How do you get an antibody to hold a surface where greasy and charged side chains sit side by side? Burying hydrocarbon is favorable, but every polar group stripped of its water needs a new partner. That is the problem posed by our site on the bacterial mRNA interferase YafQ, a helical patch bordered by loops.

Here is the target: MQKISISIWMLHVVELLANDKSLEPRHRDHPLTGDWKDHRDCHIKPDLVLIYRKPDAGRLQLVRLGSHSELRW

And here is the antibody Fv we start from: VH: QITLKESGPTLVKPTQTLTLTCTVSGFSLASNDVNWIRQPPGKALEWLGVIFALGLINYNAAFMSRLTITKDNSKNQVVLTMNNMDPVDTATYYCARNVYEGGALRMDYWGQGTLVTVSS VL: DIQMTQSPSSLSASVGDRVTITCKASQDVLSYLAWYQQKPGKAPKLLIYDASTRFTGVPDRFSGSGYGTDFTFTISSLQPEDIATYFCQQADDTPLTFGQGTKLEIK

Computed backbone of the complex, before any changes:
């Protein structure tokens, strides 16, 4: 049986994103450039970063989740 | 004035379904989350789950097979349904709101609680 | 699940005493920790959130500190109305979890 501990902060952010809502400034949501065009970076909490994209209205794709060191940023 | 109040039956029989309603005032369910928490007599609080402002729900895995949380924003009501009640489910049941502010989550306002006794 | 362990489970102190209660999380919860006061037959009342921030209207004698796994709650000068059970709660991961409580009595 698996258990994946999910941050309450991740749930908060995902709810907003899935409903096409803006994130609070502390999440530092912003677009990425270059090879990551059409992706966005936001901070779930200080050292937990979510990279995501929204290819269409109503679709949310969670691409990467990790600390800054895990993501090499 | 921010208030939450739990209402529903205070006595249920084993195997019956419990339905509790949390009625809120002084804030919008469309912009605030509500948790359900219970406290068995003389024991620690147990978090049951949360319904977020925009409708996402997360349940404590220990209860998720028997637990449903719903809400009606226009009626200011959050509803807890718990199937197959057992005497060990005897507890005071609370609803409480979350607030996210300054990078912090807090359960700042709680209802008075309602004691539910499960007994033959 | 993140287990929260409080110490002591009960204590008795005199008015004016400094009271210290500790809480240990089974894994790192950063600063995402709250302290509550609960009087018999009443709902919990939030005192401290984010480890050290006092909630609105909470007297200065209540304070909190800590980060990661080890947290401390202090009443600097105990008052008669502070008779209650005090407990911590981690606000990082679901399920949200609570300490078992510390029952505070006045001698």

Every structure and every change in binding that I describe is computed, and none is measured. Numbering runs sequentially along each chain. Binder residues carry VH or VL, and the rest belong to the target. We compare each design with the current lead, which at first is the starting Fv.

## Design 1: VL A91H

We begin in CDR-L3 with VL A91H, replacing an alanine whose backbone hydrogen bonds to the target's W9. The mutant should bind about as well as the current lead, by prediction. The histidine only grazes I8 and W9, and the hydrogen bond is gone. There seems to be room for a larger side chain, but this one earns nothing, so we keep alanine.

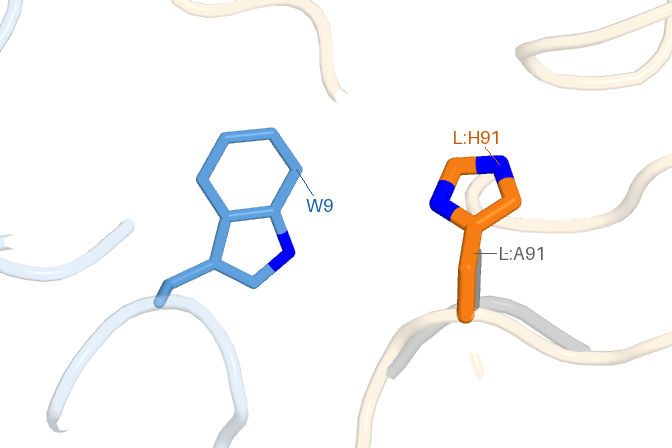
VL A91H beside target W9, with the old side chain gray, the new one orange and the target blue. Each close-up shows one of several predicted models, with close polar atoms joined by dashes; the description keeps to bonds found in a majority of the models.

## Design 2: VH F52L

VH F52L shrinks a CDR-H2 side chain that rests against I8, L11, H12 and E15 on the target helix. According to the structural model, the replacement leaves binding essentially unaffected. Leucine still reaches L11 and E15, though it lets go of I8 and H12, and the VL A91 bond to W9 drops out. Apparently a smaller hydrophobe can do this job. The current lead stays.

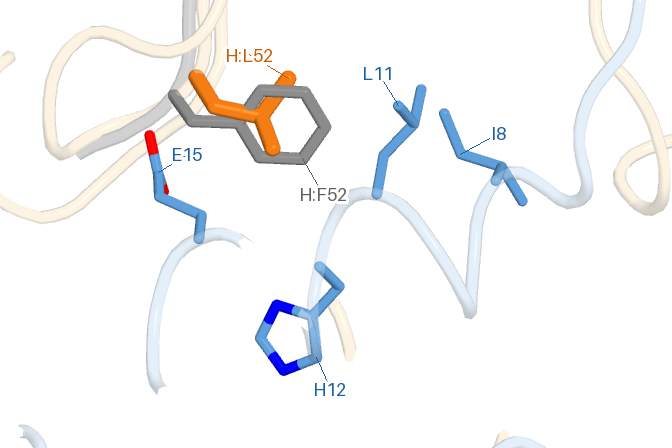
VH F52L with target I8, L11, H12 and E15.

## Design 3: VH F52W

Now take the same phenylalanine, lying along the same helix, and enlarge it. Here is the call for VH F52W: predicted binding is down. The variant cannot be placed reliably, so we have no new contacts to inspect. Since leucine is tolerated, my inference is that the indole is too bulky for the space. We keep phenylalanine.

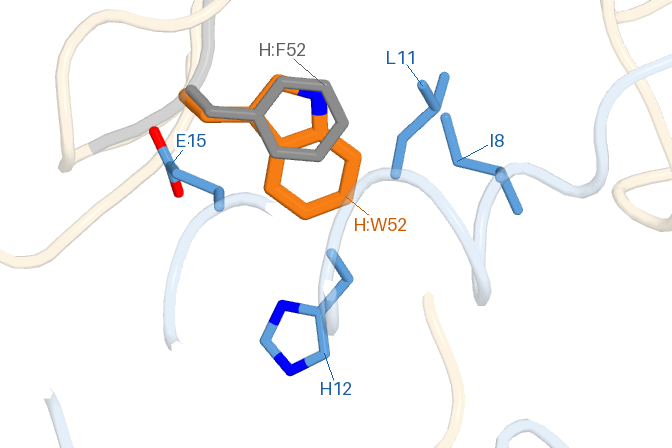
VH F52W laid onto the earlier design's pose, with target I8, L11, H12 and E15.

## Design 4: VH L54S

VH L54S replaces a leucine that leans on E15, N19 and K21 while its backbone hydrogen bonds to E15. With this replacement, the predicted affinity falls sharply, and we set the design aside. No trustworthy structure emerges. Serine has the same backbone groups to offer, so the likely loss is the leucine's nonpolar surface. Remember that even glutamate and lysine have hydrocarbon stems worth covering.

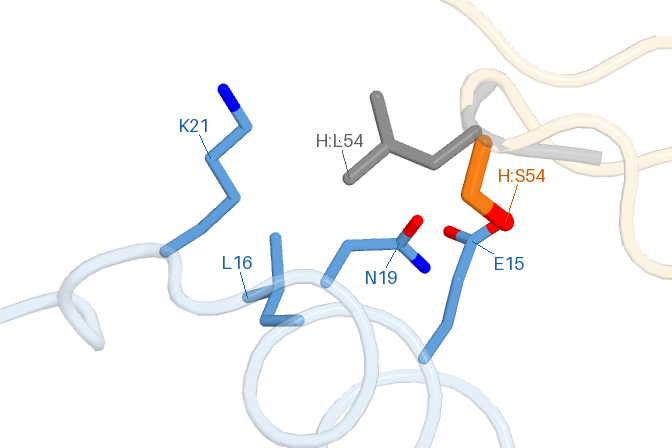
VH L54S superimposed on the earlier pose, with target E15, L16, N19 and K21.

## Design 5: VH G55A, N58M and Y100L

Here VH G55A alters a glycine whose backbone bonds to E15, VH N58M an asparagine touching L11, and VH Y100L a CDR-H3 tyrosine lying against W9 and H12. This mutant is expected to bind far less avidly than the current lead, so none of it carries forward. Its placement is uncertain. Losing a flat ring beside two target rings could be costly, but we cannot separate that from the CDR-H2 changes.

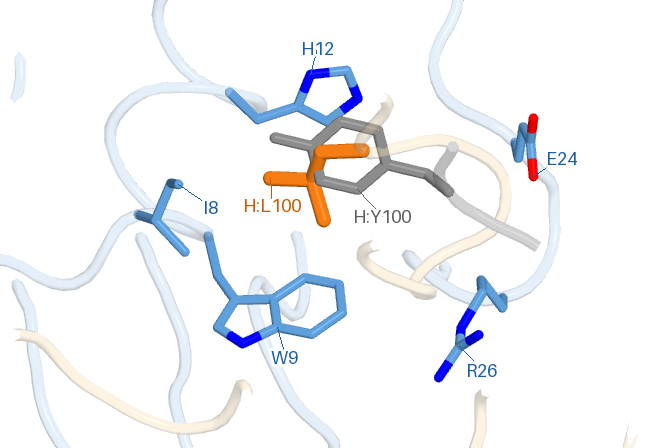
VH Y100L with target I8, W9, H12, E24 and R26.

## Design 6: VH G102W

VH G102W puts the largest side chain on a CDR-H3 glycine that just brushes R26. According to the model, this decreases binding, and glycine stays. Tryptophan can stack on arginine, but we have no dependable pose showing that here. The loop may need glycine's flexibility, or may simply lack room.

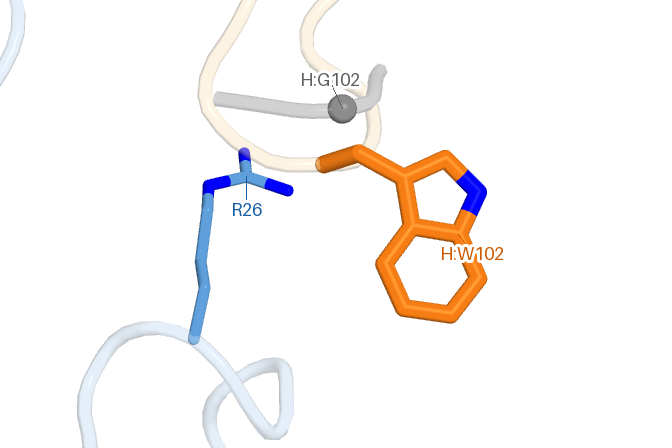
VH G102W laid onto the earlier pose, near target R26.

## Design 7: VH F52R, G55N and G103Q

Next we go polar. VH F52R replaces the ring on the helix, VH G55N the glycine bonded to E15, and VH G103Q a glycine that skims W9 and R26. The computed call: binding is far down, and the current lead stands. You might hope for arginine to pair with E15, but there is no convincing structure to support that. A charge beside I8 and L11 is one plausible penalty, and the loss of the glycines is another.

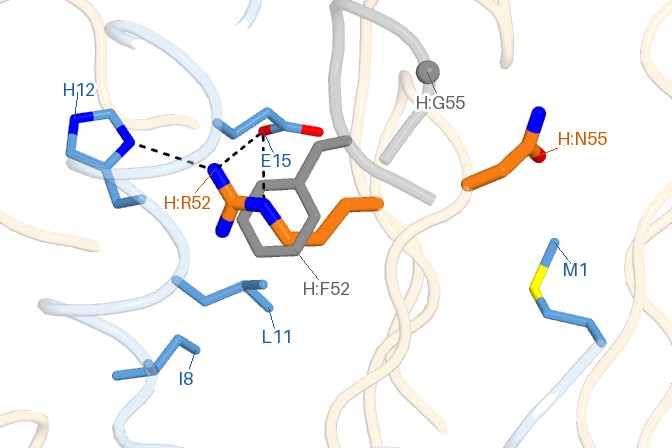
VH F52R and G55N with target M1, I8, L11, H12 and E15.

## Design 8: VH L56R and A104W, VL D92Y

VH L56R replaces a leucine that covers L11 and E15 and bonds to E15 through its backbone. VH A104W enlarges an alanine at the fringe of W9. VL D92Y replaces an aspartate that forms a salt bridge with K45 and backbone hydrogen bonds with S7 and I8. With these together, the modelled affinity falls steeply, and we keep none. The geometry is unresolved. Lost packing, added bulk and a broken charge pair could each contribute.

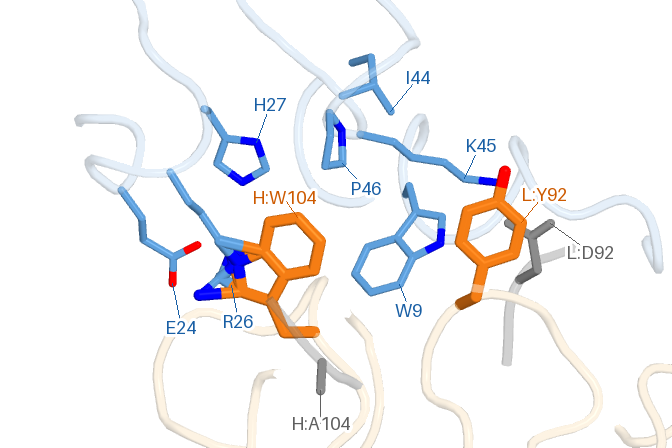
VH A104W and VL D92Y with target W9, E24, R26, H27, I44, K45 and P46.

## Design 9: VH G55S, VL Y32S and D93E

VH G55S revisits the glycine bonded to E15, VL Y32S removes a CDR-L1 ring resting on W9 and K45, and VL D93E lengthens an aspartate that hydrogen bonds to S5. The mutant is predicted to bind much as the current lead does, so the lead is unchanged.

VH S55 preserves the backbone bond, which suggests glycine is not essential there. VL S32 hardly reaches W9, and VL A91 loses its bond to that residue, while VL E93 lies along S5, I6 and S7. Gains and losses may cancel, or each may be small.

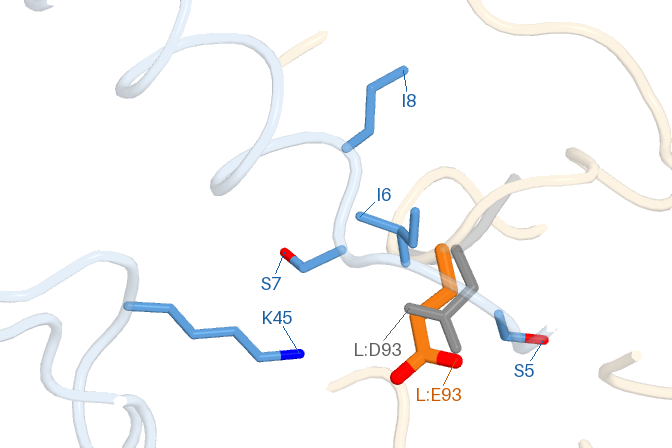
VL D93E with target S5, I6, S7, I8 and K45.

## Design 10: VH L105I

VH L105I moves a methyl branch on a CDR-H3 leucine that sits against I8 and W9. According to the model, binding is about unaffected. Isoleucine touches the same residues, although the VL A91 bond to W9 again disappears. Either shape seems to cover this greasy patch, and we stay with leucine.

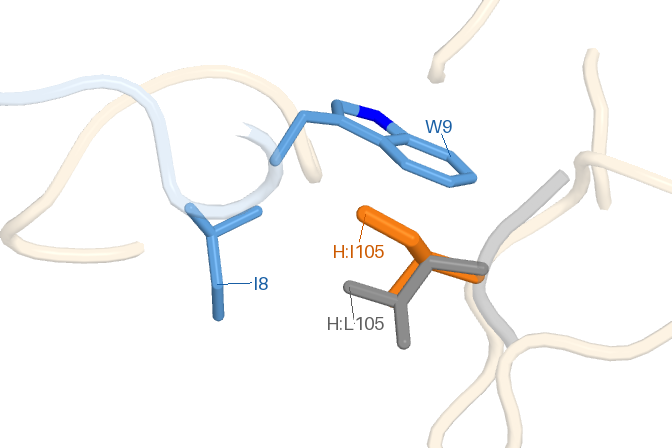
VH L105I with target I8 and W9.

## Design 11: VH Y100F

VH Y100F takes only the hydroxyl off the tyrosine lying against W9 and H12. Here is the call: predicted binding is up. Phenylalanine retains both neighbors and also meets I8. A likely explanation is that, with no hydroxyl to keep solvated, the ring settles better into the nonpolar patch. This becomes the current lead.

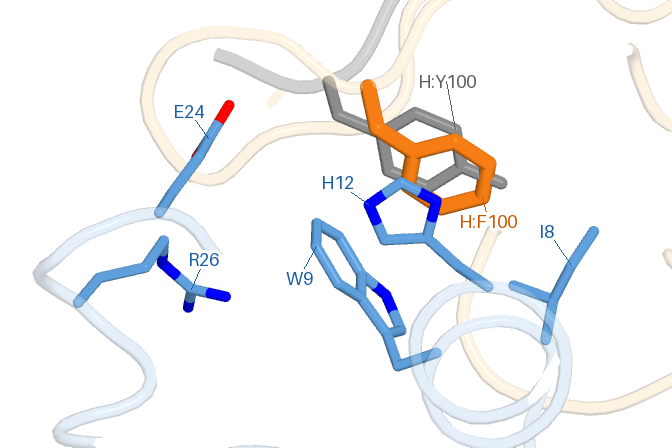
VH Y100F with target I8, W9, H12, E24 and R26.

## Design 12: VH G103V

VH G103V adds a branched side chain where glycine makes glancing contact with W9, E24 and R26. With it, the expected affinity falls. Valine still only skims W9 and R26, so the contacts explain little. Perhaps branching so near the backbone strains the loop. We keep glycine.

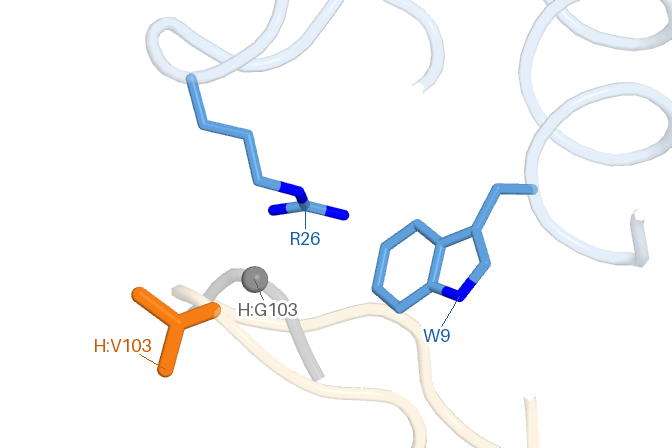
VH G103V with target W9 and R26.

## Design 13: VL D93L

VL D93L exchanges the aspartate bonded to S5 for a hydrophobe of similar shape. The mutant is predicted to bind more avidly than the current lead, and takes its place. Leucine gives up that bond and rests on S7. Next door, VL D92 gains a hydrogen bond to S7, while VL A91 loses its bond to W9. I suspect the aspartate's bond does not repay the cost of partly burying a charge, which the earlier glutamate also carries.

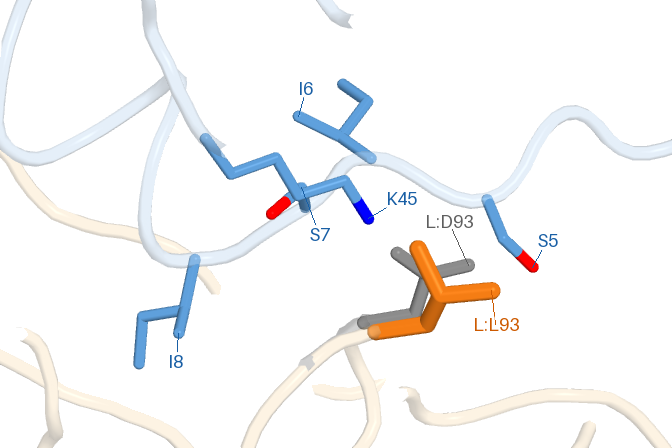
VL D93L with target S5, I6, S7, I8 and K45.

## Design 14: VH F100W

VH F100W enlarges the ring that now contacts I8, W9 and H12. According to the structural model, this leaves binding about where it is. Tryptophan keeps those contacts and adds a hydrogen bond to H12, which may only offset the water it displaces. An extra bond need not be a net gain, and phenylalanine stays.

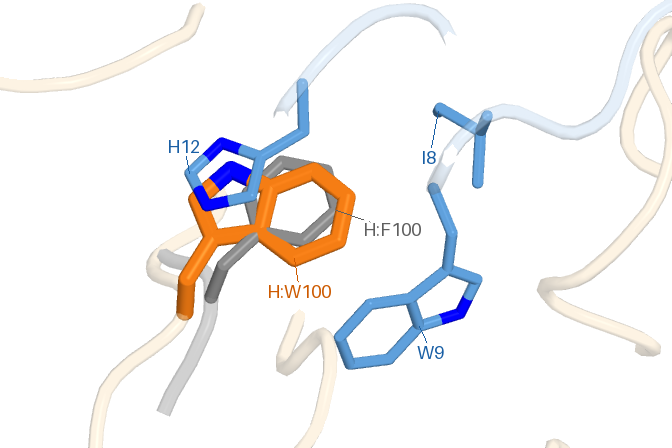
VH F100W with target I8, W9 and H12.

## Design 15: VH I57K and N98L, VL A91L

VH I57K in CDR-H2 and VH N98L in CDR-H3 replace residues with no lasting hold on the target, while VL A91L replaces an alanine that now only brushes I8 and W9. The call for this combination: computed binding is up, and all three carry forward.

VH L98 now presses against I8, VL L91 lightly touches it, and VH K57 remains without a steady partner. VL T94 gains a backbone hydrogen bond to S5 but slips off I8, and VL D92 loses its bonds to S7. It is tempting to credit VH L98, but no design tests it alone.

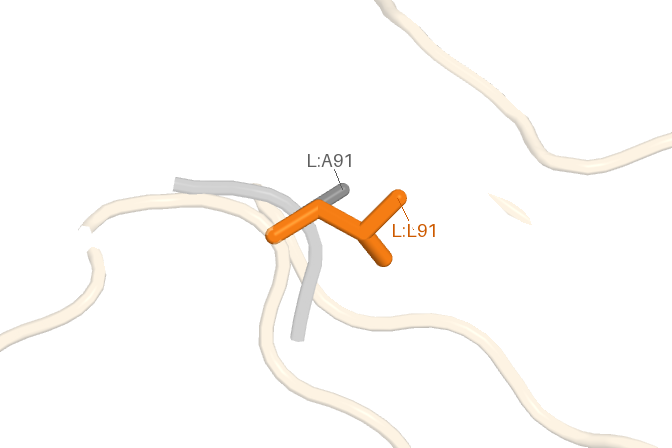
VL A91L, with no target residue near enough to be drawn.

## What this target wants

That brings us to the best design overall, carrying VH I57K, N98L and Y100F with VL A91L and D93L. It is predicted to bind far better than the start, with moderate confidence in the modelled interface.

Here is its sequence: VH: QITLKESGPTLVKPTQTLTLTCTVSGFSLASNDVNWIRQPPGKALEWLGVIFALGLKNYNAAFMSRLTITKDNSKNQVVLTMNNMDPVDTATYYCARLVFEGGALRMDYWGQGTLVTVSS VL: DIQMTQSPSSLSASVGDRVTITCKASQDVLSYLAWYQQKPGKAPKLLIYDASTRFTGVPDRFSGSGYGTDFTFTISSLQPEDIATYFCQQLDLTPLTFGQGTKLEIK

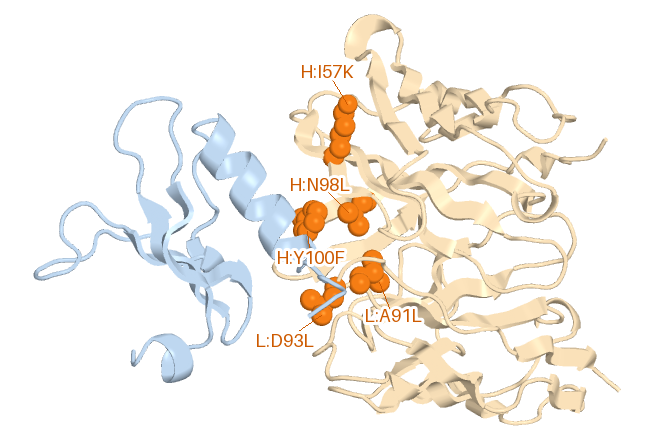
The whole final complex, target pale blue and binder pale orange, with side chains that differ from the start as orange spheres.

The predictions favor nonpolar cover around the target's I8, W9 and H12. That means phenylalanine or tryptophan at VH 100, leucine or isoleucine at VH 105, and possibly leucine at VH 98. Along the helix toward E15, they favor phenylalanine or leucine at VH 52 and leucine at VH 54, with VH L56 retained and the CDR-H2 backbone bonding to the glutamate.

At the neighboring target loop, they favor leucine over aspartate at VL 93. On either side of it, VL D92 and T94 hydrogen bond to the target's backbone, and VL D92 pairs with K45, though neither is tested alone.

They argue against tryptophan at VH 52, serine at VH 54, and bulky replacements for the glycines at VH 102 and 103. Arginine at VH 52 or 56 also deserves caution, although we see it only alongside other replacements.